# Tuning a nanobody against an AlpA family phage regulatory protein

The target is an AlpA family phage regulatory protein.

Target sequence: MSDKTFSPPSEELRTKLLARSGQCERLVRESDRRAITGVSRTQWWTLERKRAAPARLKLGCNSVAWRLSDLLAWIEQQGA

Starting nanobody sequence: QVQLQESGGGLVQAGGSLRLSCAASGITSNDNLRAWYRQTPGKQRERIAIINPVGYAFYVDSVKGRFTISRDDAKNTMYLQMNSLIPEDTAVYYCNLRYMDDYGLSAFWGRGTQVTVSS

Here is the predicted structure of the unmutated complex.
């Protein structure tokens, strides 16, 4: 897994990634984020600080999530 | 130590099929990304397929619709089903496993298996 900066995908690419995975866009919380990416919580936080992972979305004071399409884009970039 | 070993390569006629296997030993968790790469002489190794722990798979355009990556975590094995092979698919195929835990990135490679597609 690279320390390369993550660039958010275009909306067109997001549509393709979701279709290829048989998924609809959704917000993904931490437990599913870990299962989808295969990255521990500590290392995911480290990648976010380095801008090497998709930025989290704040859903309220204490709630965070990620767009599924961002996570799929991140996976596709690993080792590409 | 994680060790990976490919099998199933060989010589096949164009239009044919092959199934590659990659056996893994030393795995302590299924929270890993698994991938197939290929390399032709004089070119850089290309990742052609990747699969995540929950089974979402991604392919480069040149193999999409013809190749299928899968993983069987109970057997510590991943596969590449290659259909409708063309001479341009001739390469050494490598399996790859990577994960990032609290100690950082770990990545492992197999020794490779030759696939030769004749016309």
């Amino acid at each position: 897994m690279s320390d390369k900066t993550f660039s958010p995908p275009s909306e067109e690419l997001r549509t393709k990634l979701l279709a290829r995975s048989g998924q609809c866009e959704r917000l993904v919380r931490e437990s599913d984020r870990r299962a989808i990416t295969g990255v521990s919580r500590t290392q995911w936080w480290t990648l976010e600080r380095k801008r090497a992972a998709p930025a989290r979305l704040k859903l309220g004071c204490n709630s965070v999530a990620w767009r599924l399409s961002d996570l799929l884009a991140w996976i596709e970039q690993q080792g590409a | 130590q994680v060790q990976l070993q490919e099998s199933g390569g060989g010589l096949v006629q164009a239009g044919g099929s092959l199934r590659l296997s990659c056996a893994a030993s030393g795995i302590t968790s299924n929270d890993n990304l698994r991938a197939w790469y290929r390399q032709t002489p004089g070119k850089q190794r290309e990742r052609i397929a990747i699969i995540n722990p929950v089974g979402y798979a991604f392919y480069v355009d040149s193999v999409k619709g013809r190749f299928t990556i899968s993983r069987d975590d109970a057997k510590n094995t991943m596969y590449l089903q290659m259909n409708s092979l063309i001479p341009e698919d001739t390469a050494v195929y490598y399996c790859n496993l990577r994960y990032m835990d609290d100690y950082g990135l770990s990545a492992f490679w197999g020794r490779g298996t030759q696939v030769t597609v004749s016309s």

Every structure and every effect on binding described here is predicted by computation rather than measured.

## G104A

What happens when G104A adds a methyl group in the binder's CDR3 loop (numbering each chain sequentially)?

The mutation is computed to be strongly unfavorable. G104 only grazes target Q43, yet with alanine the nanobody cannot be placed reliably on the target. The loop may need a backbone shape or a tight space that only glycine suits. The starting design remains the baseline.

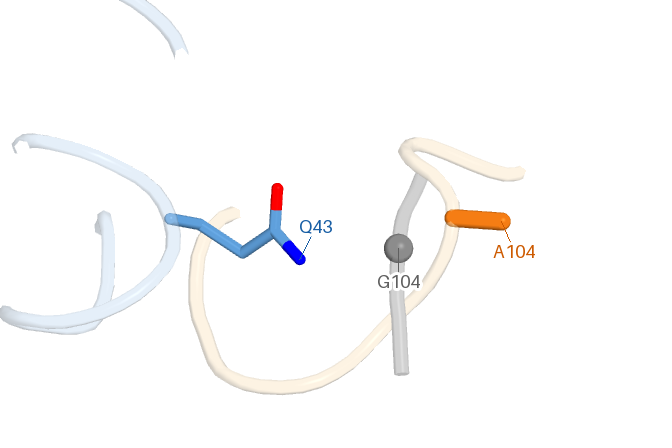
G104A laid onto the earlier pose near target Q43, with the old side chain in gray, the new one in orange and target residues in blue. These views use one predicted model apiece and draw its polar contacts as dashes; the description keeps to bonds found in a majority of the models.

## A107D

How does A107D, which adds a negative charge late in CDR3, affect the design?

It is computed to be strongly favorable and becomes the baseline. A107 has no lasting contact, and D107 merely brushes target M1. Elsewhere, binder L33 and M100 now rest against target W74, and binder P53 against target G38, while M100 leaves target Q43 and L47. The benefit may come from this repacking around the tryptophan.

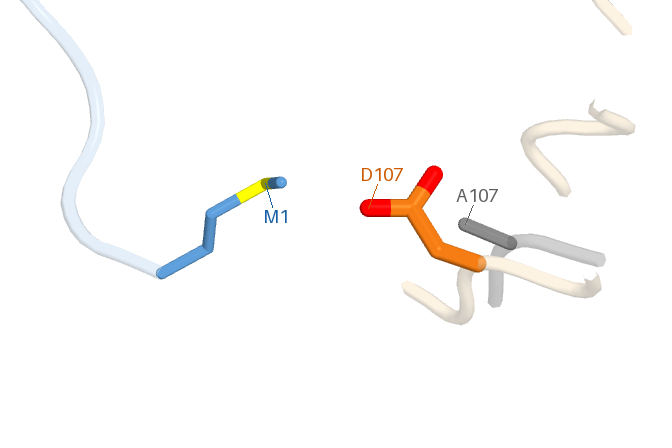
A107D beside target M1.

## D101E

Does it matter if D101E lengthens a CDR3 side chain while keeping its charge?

This step is computed to be unfavorable, so D101 stays. Aspartate skims target S40 and Q43. Glutamate does likewise and just reaches target R34, without forming a salt bridge, while binder D102 gains packing with target T42. These contacts do not explain the setback.

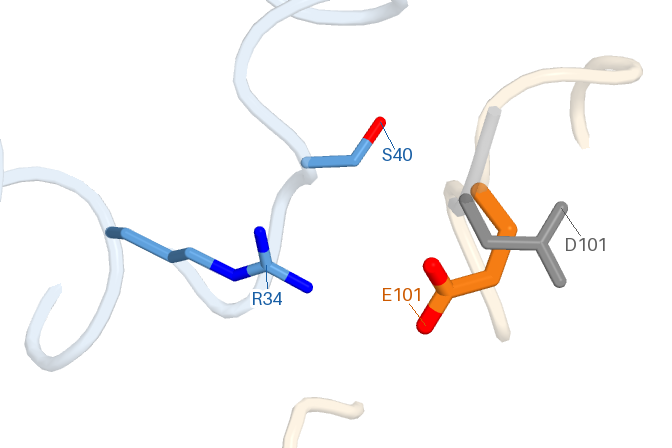
D101E with target R34 and S40.

## N32D

What follows when N32D turns an amide in the binder's CDR1 into an acid?

The result is computed to be strongly unfavorable, and N32 is kept. Both residues make only glancing contact with target G38. New packing of binder P53 with target A35 and binder M100 with target Q43 does not compensate. One possible cost is a charge brought near the interface without a partner.

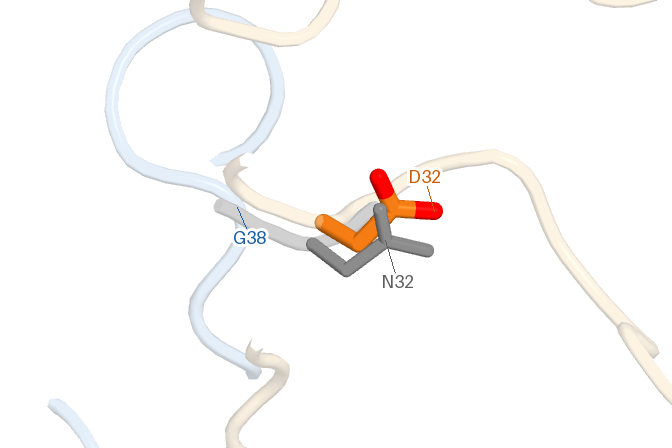
Binder N32D next to target G38.

## P53N

How does CDR2 respond when P53N trades a rigid ring for a polar side chain?

The trade is computed to be strongly unfavorable and is dropped. Proline lies against target G38, whereas asparagine meets target A35. Binder D31 also loses G38, and binder L33 moves from target W74 and Q78 to T37, although binder R98 gains contacts with target M1 and Q78. Proline probably helps align the neighboring loops.

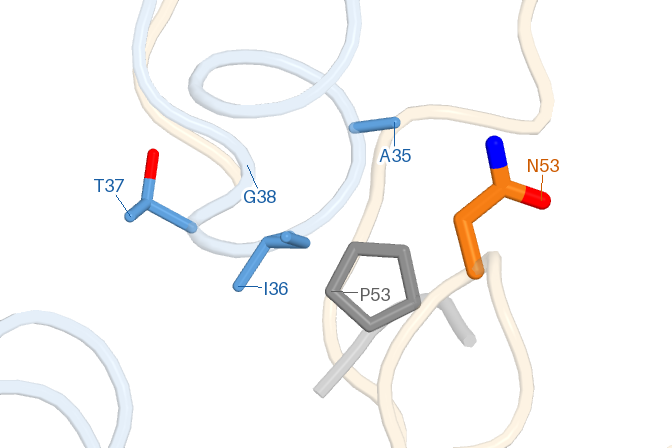
P53N among target A35, I36, T37 and G38.

## R98K/L105A

What does R98K/L105A do, exchanging one positive residue for another and trimming a leucine in CDR3?

Together they are computed to be favorable, and both join the baseline. R98 hydrogen-bonds to target Q78, while K98 lies against target M1 and Q78. Position 105 stays peripheral, brushing target M1 and Q43 instead of D3 and Q43. Binder framework residue Y37 gains a hydrogen bond to the backbone of target G79, which may help. Neither mutation can be credited alone.

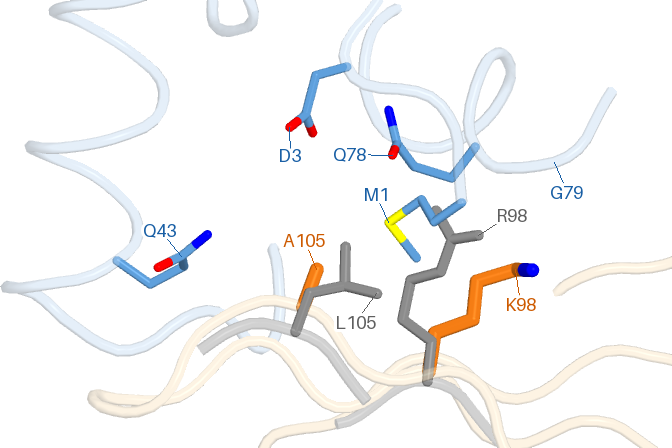
R98K/L105A with target M1, D3, Q43, Q78 and G79.

## D101L

What if D101L makes this CDR3 position hydrophobic?

Leucine is computed to be strongly unfavorable and is not kept. Aspartate's faint contacts with target S40 and Q43 give way to a complex with no dependable arrangement. Since glutamate also fares worse, aspartate's short length and charge may together support the loop.

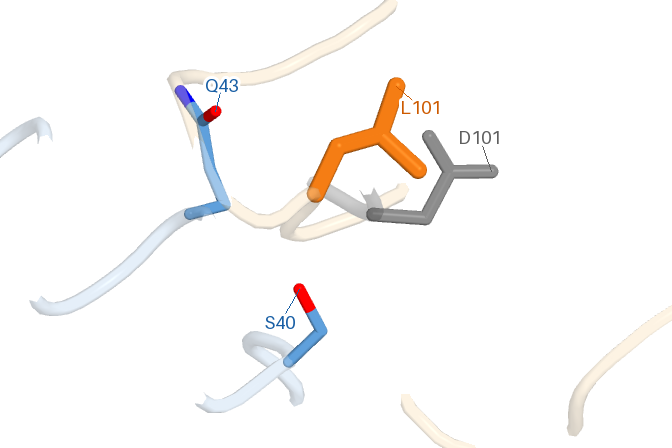
D101L laid onto the earlier pose near target S40 and Q43.

## L33Y

How does the design fare when L33Y puts an aromatic ring in CDR1?

This mutation is computed to be strongly unfavorable, so leucine remains. L33 nestles against target W74 and Q78, but the tyrosine variant has no convincing placement. Its larger, hydroxyl-tipped side chain plausibly cannot fit against this target helix.

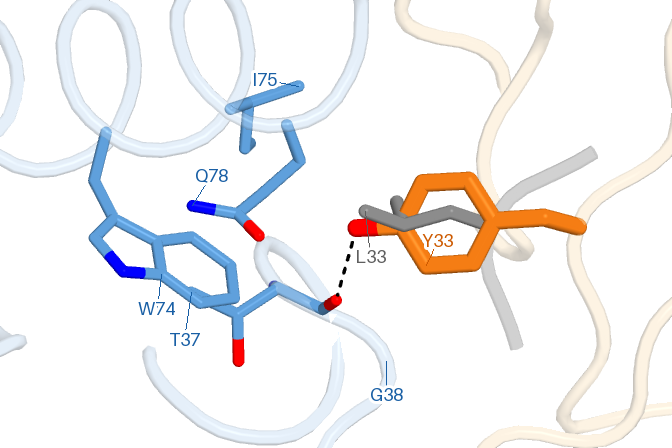
L33Y with target T37, G38, W74, I75 and Q78.

## F58G

What comes of removing a CDR2 side chain altogether with F58G?

The removal is computed to be roughly neutral, and the baseline keeps F58. The ring covers target L17, L72, I75 and E76, whereas glycine hardly reaches E76. Binder Y56 gains packing with target R20 and I75 and a hydrogen bond to E76, while binder Y37, N52 and V54 lose contacts. Y56 may be making up for the missing ring.

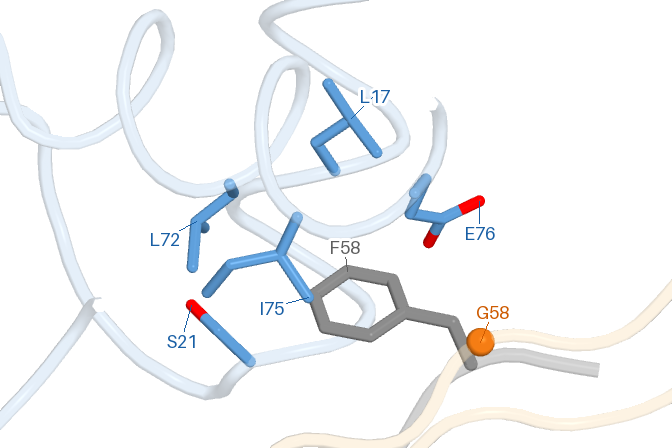
F58G facing target L17, S21, L72, I75 and E76.

## Y99I

What is the effect of Y99I, which replaces a CDR3 ring with a branched aliphatic side chain?

It is computed to be favorable and is carried forward. Neither residue touches the target consistently, and binder Y56 loses its packing with target S21, so the contacts offer no explanation. An influence on loop shape is possible.

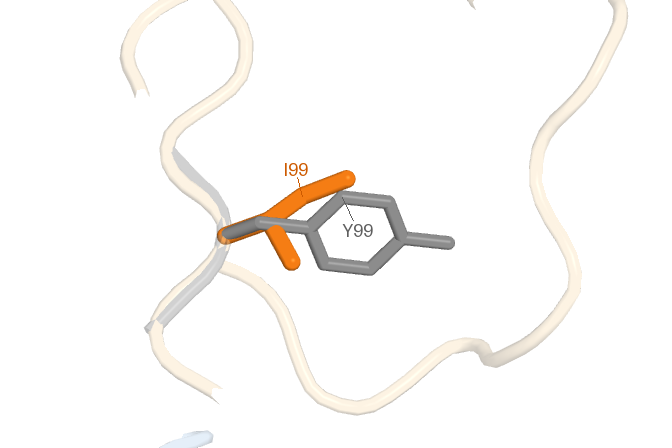
Y99I, with no target residue near enough to draw.

## N52R/F58A

How does CDR2 take N52R/F58A, which enlarges one side chain and shrinks another?

The pair is computed to be strongly unfavorable and is discarded. In the baseline, N52 hydrogen-bonds to the backbone of target I36 and sits against I36 and I75, while F58 covers the patch around target L72. The variant finds no reliable binding position. Because F58G is tolerated, the bulky arginine is the likelier cause, though this step does not isolate it.

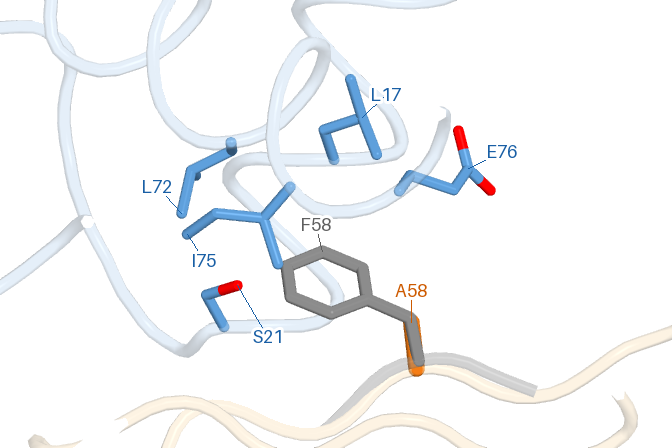
F58A from the paired mutation, laid onto the earlier pose near target L17, S21, L72, I75 and E76.

## P53N

What does P53N do now that the baseline also carries R98K/Y99I/L105A?

Again it is computed to be strongly unfavorable, and proline stays. Asparagine exchanges the contact with target G38 for packing with target A35 and a hydrogen bond to target D32, and the nanobody docks differently. The added bond apparently cannot repay the loss of the earlier arrangement.

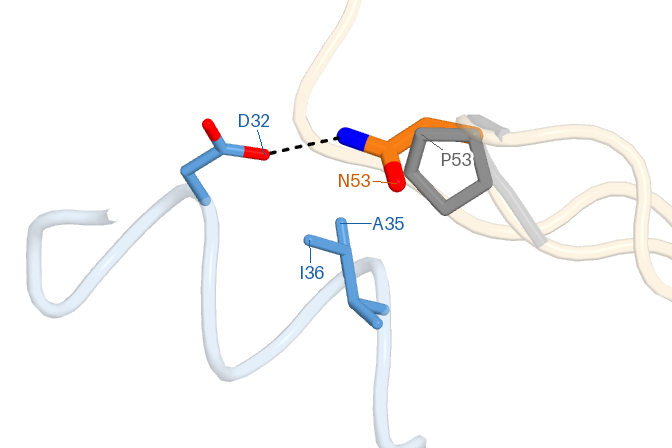
P53N near target D32, A35 and I36, with the old binder laid onto the new pose.

## Y56T

What happens when Y56T keeps a hydroxyl in CDR2 but removes the ring?

The step is computed to be about neutral, leaving the baseline unchanged. Tyrosine hydrogen-bonds to target Q23 and leans on Q23 and L72. Threonine only skims these and target S21, while binder I50 gains packing with target Q78. The ring seems dispensable, at least with F58 present.

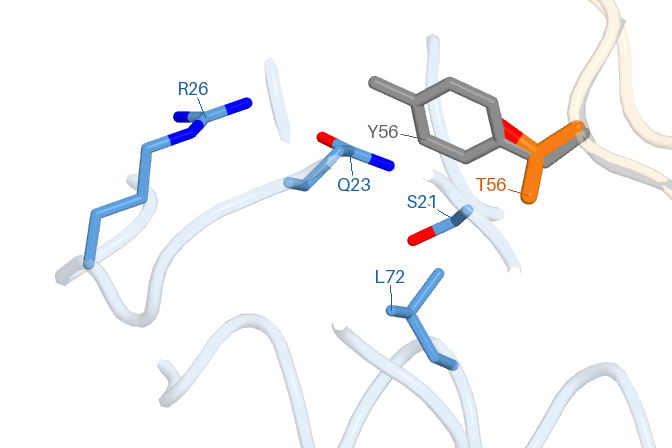
Y56T with target S21, Q23, R26 and L72.

## P53I

How does a branched, nonpolar residue serve in CDR2, as in P53I?

Isoleucine is computed to be strongly unfavorable and is set aside. Like asparagine, it meets target A35 instead of G38, and the nanobody sits differently. With polar and nonpolar replacements both faring poorly, proline's compact shape and restricted backbone are probably what count.

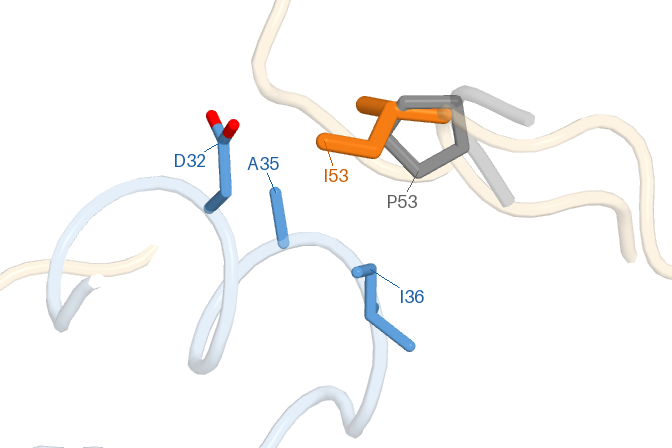
P53I near target D32, A35 and I36, with the old binder laid onto the new pose.

## D102S

What results when D102S swaps a CDR3 carboxylate for a hydroxyl?

The swap is computed to be strongly unfavorable, so D102 is retained. Serine preserves the backbone hydrogen bond to target S40 but loses aspartate's side-chain bonds to target S40 and T42. A carboxylate can accept bonds from both hydroxyls at once, a job for which serine is likely too short.

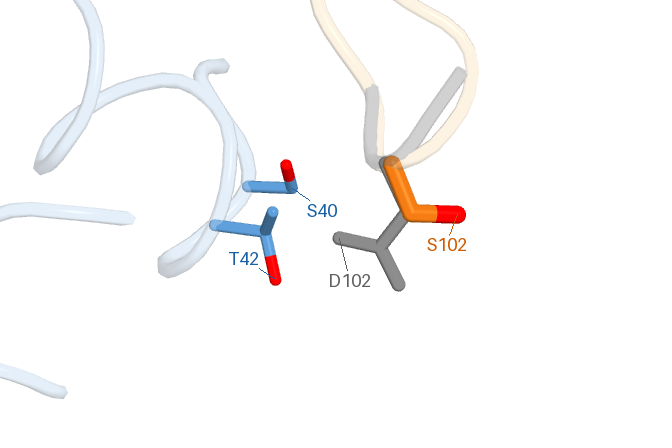
D102S beside target S40 and T42.

## F58E

What if F58E puts a negative charge in place of the CDR2 phenyl ring?

Glutamate is computed to be unfavorable and is not adopted. It forms a salt bridge with target R20, but gives up the ring's packing and approaches the negative target E76. Binder Y56 shifts from target Q23 to S21 and I75. Since glycine is tolerated here, the cost probably comes from charge beside E76 and a nonpolar patch, more than from losing the ring.

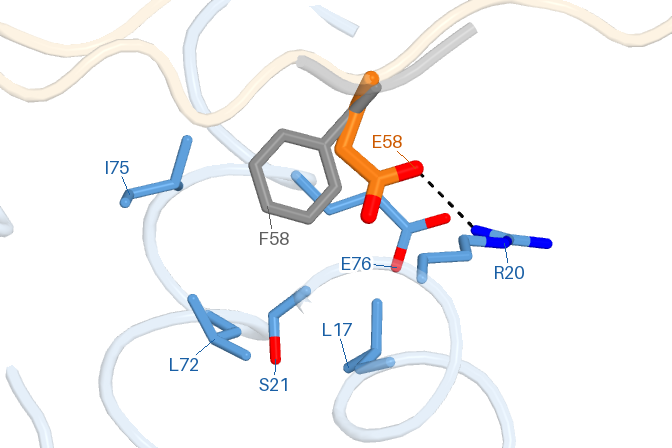
F58E with target L17, R20, S21, L72, I75 and E76.

## R98K/Y99I/L105A/A107D and what the target wants

The best design carries R98K/Y99I/L105A/A107D, all in CDR3. The combination is computed to be strongly favorable relative to the start, and its interface is predicted with confidence.

Final sequence: QVQLQESGGGLVQAGGSLRLSCAASGITSNDNLRAWYRQTPGKQRERIAIINPVGYAFYVDSVKGRFTISRDDAKNTMYLQMNSLIPEDTAVYYCNLKIMDDYGASDFWGRGTQVTVSS

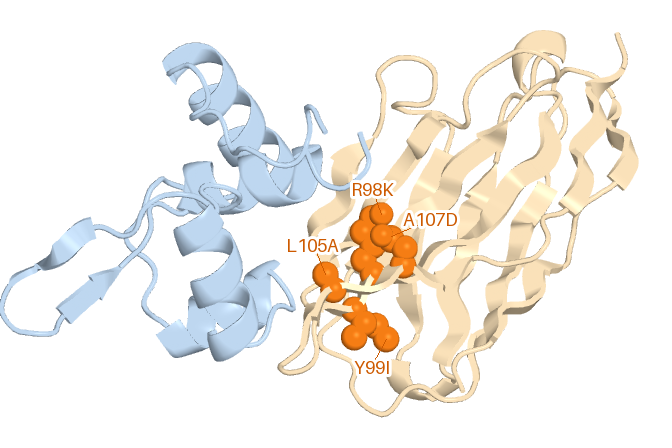
The whole final complex, with the target in pale blue, the binder in pale orange and the side chains that differ from the start as orange spheres.

The predictions favor a binder that holds two regions of the target. Along target residues 34 to 43, binder D31 forms a salt bridge with target R34, binder N52 bonds to the backbone of target I36, and binder M100 pairs backbones with target S40. This stretch appears to need a rigid proline at binder position 53, against target G38, and an aspartate at binder position 102 to bridge target S40 and T42.

At the target's C-terminal helix and tail, the predictions favor leucine over tyrosine at binder position 33, sharing target W74 with binder M100. Binder Y37 and R47 hydrogen-bond to the target backbone there, though neither is varied. Binder Y56 and F58 cover the patch around target L72, and either can shrink alone with little predicted effect.

Within CDR3, the predictions favor keeping D101 and G104 and adopting I99, D107 and the K98/A105 pair, although most of these have little target contact. They disfavor acids at binder positions 32 and 58, the N52R/F58A combination, and the tested replacements of P53, even when a new hydrogen bond or salt bridge appears.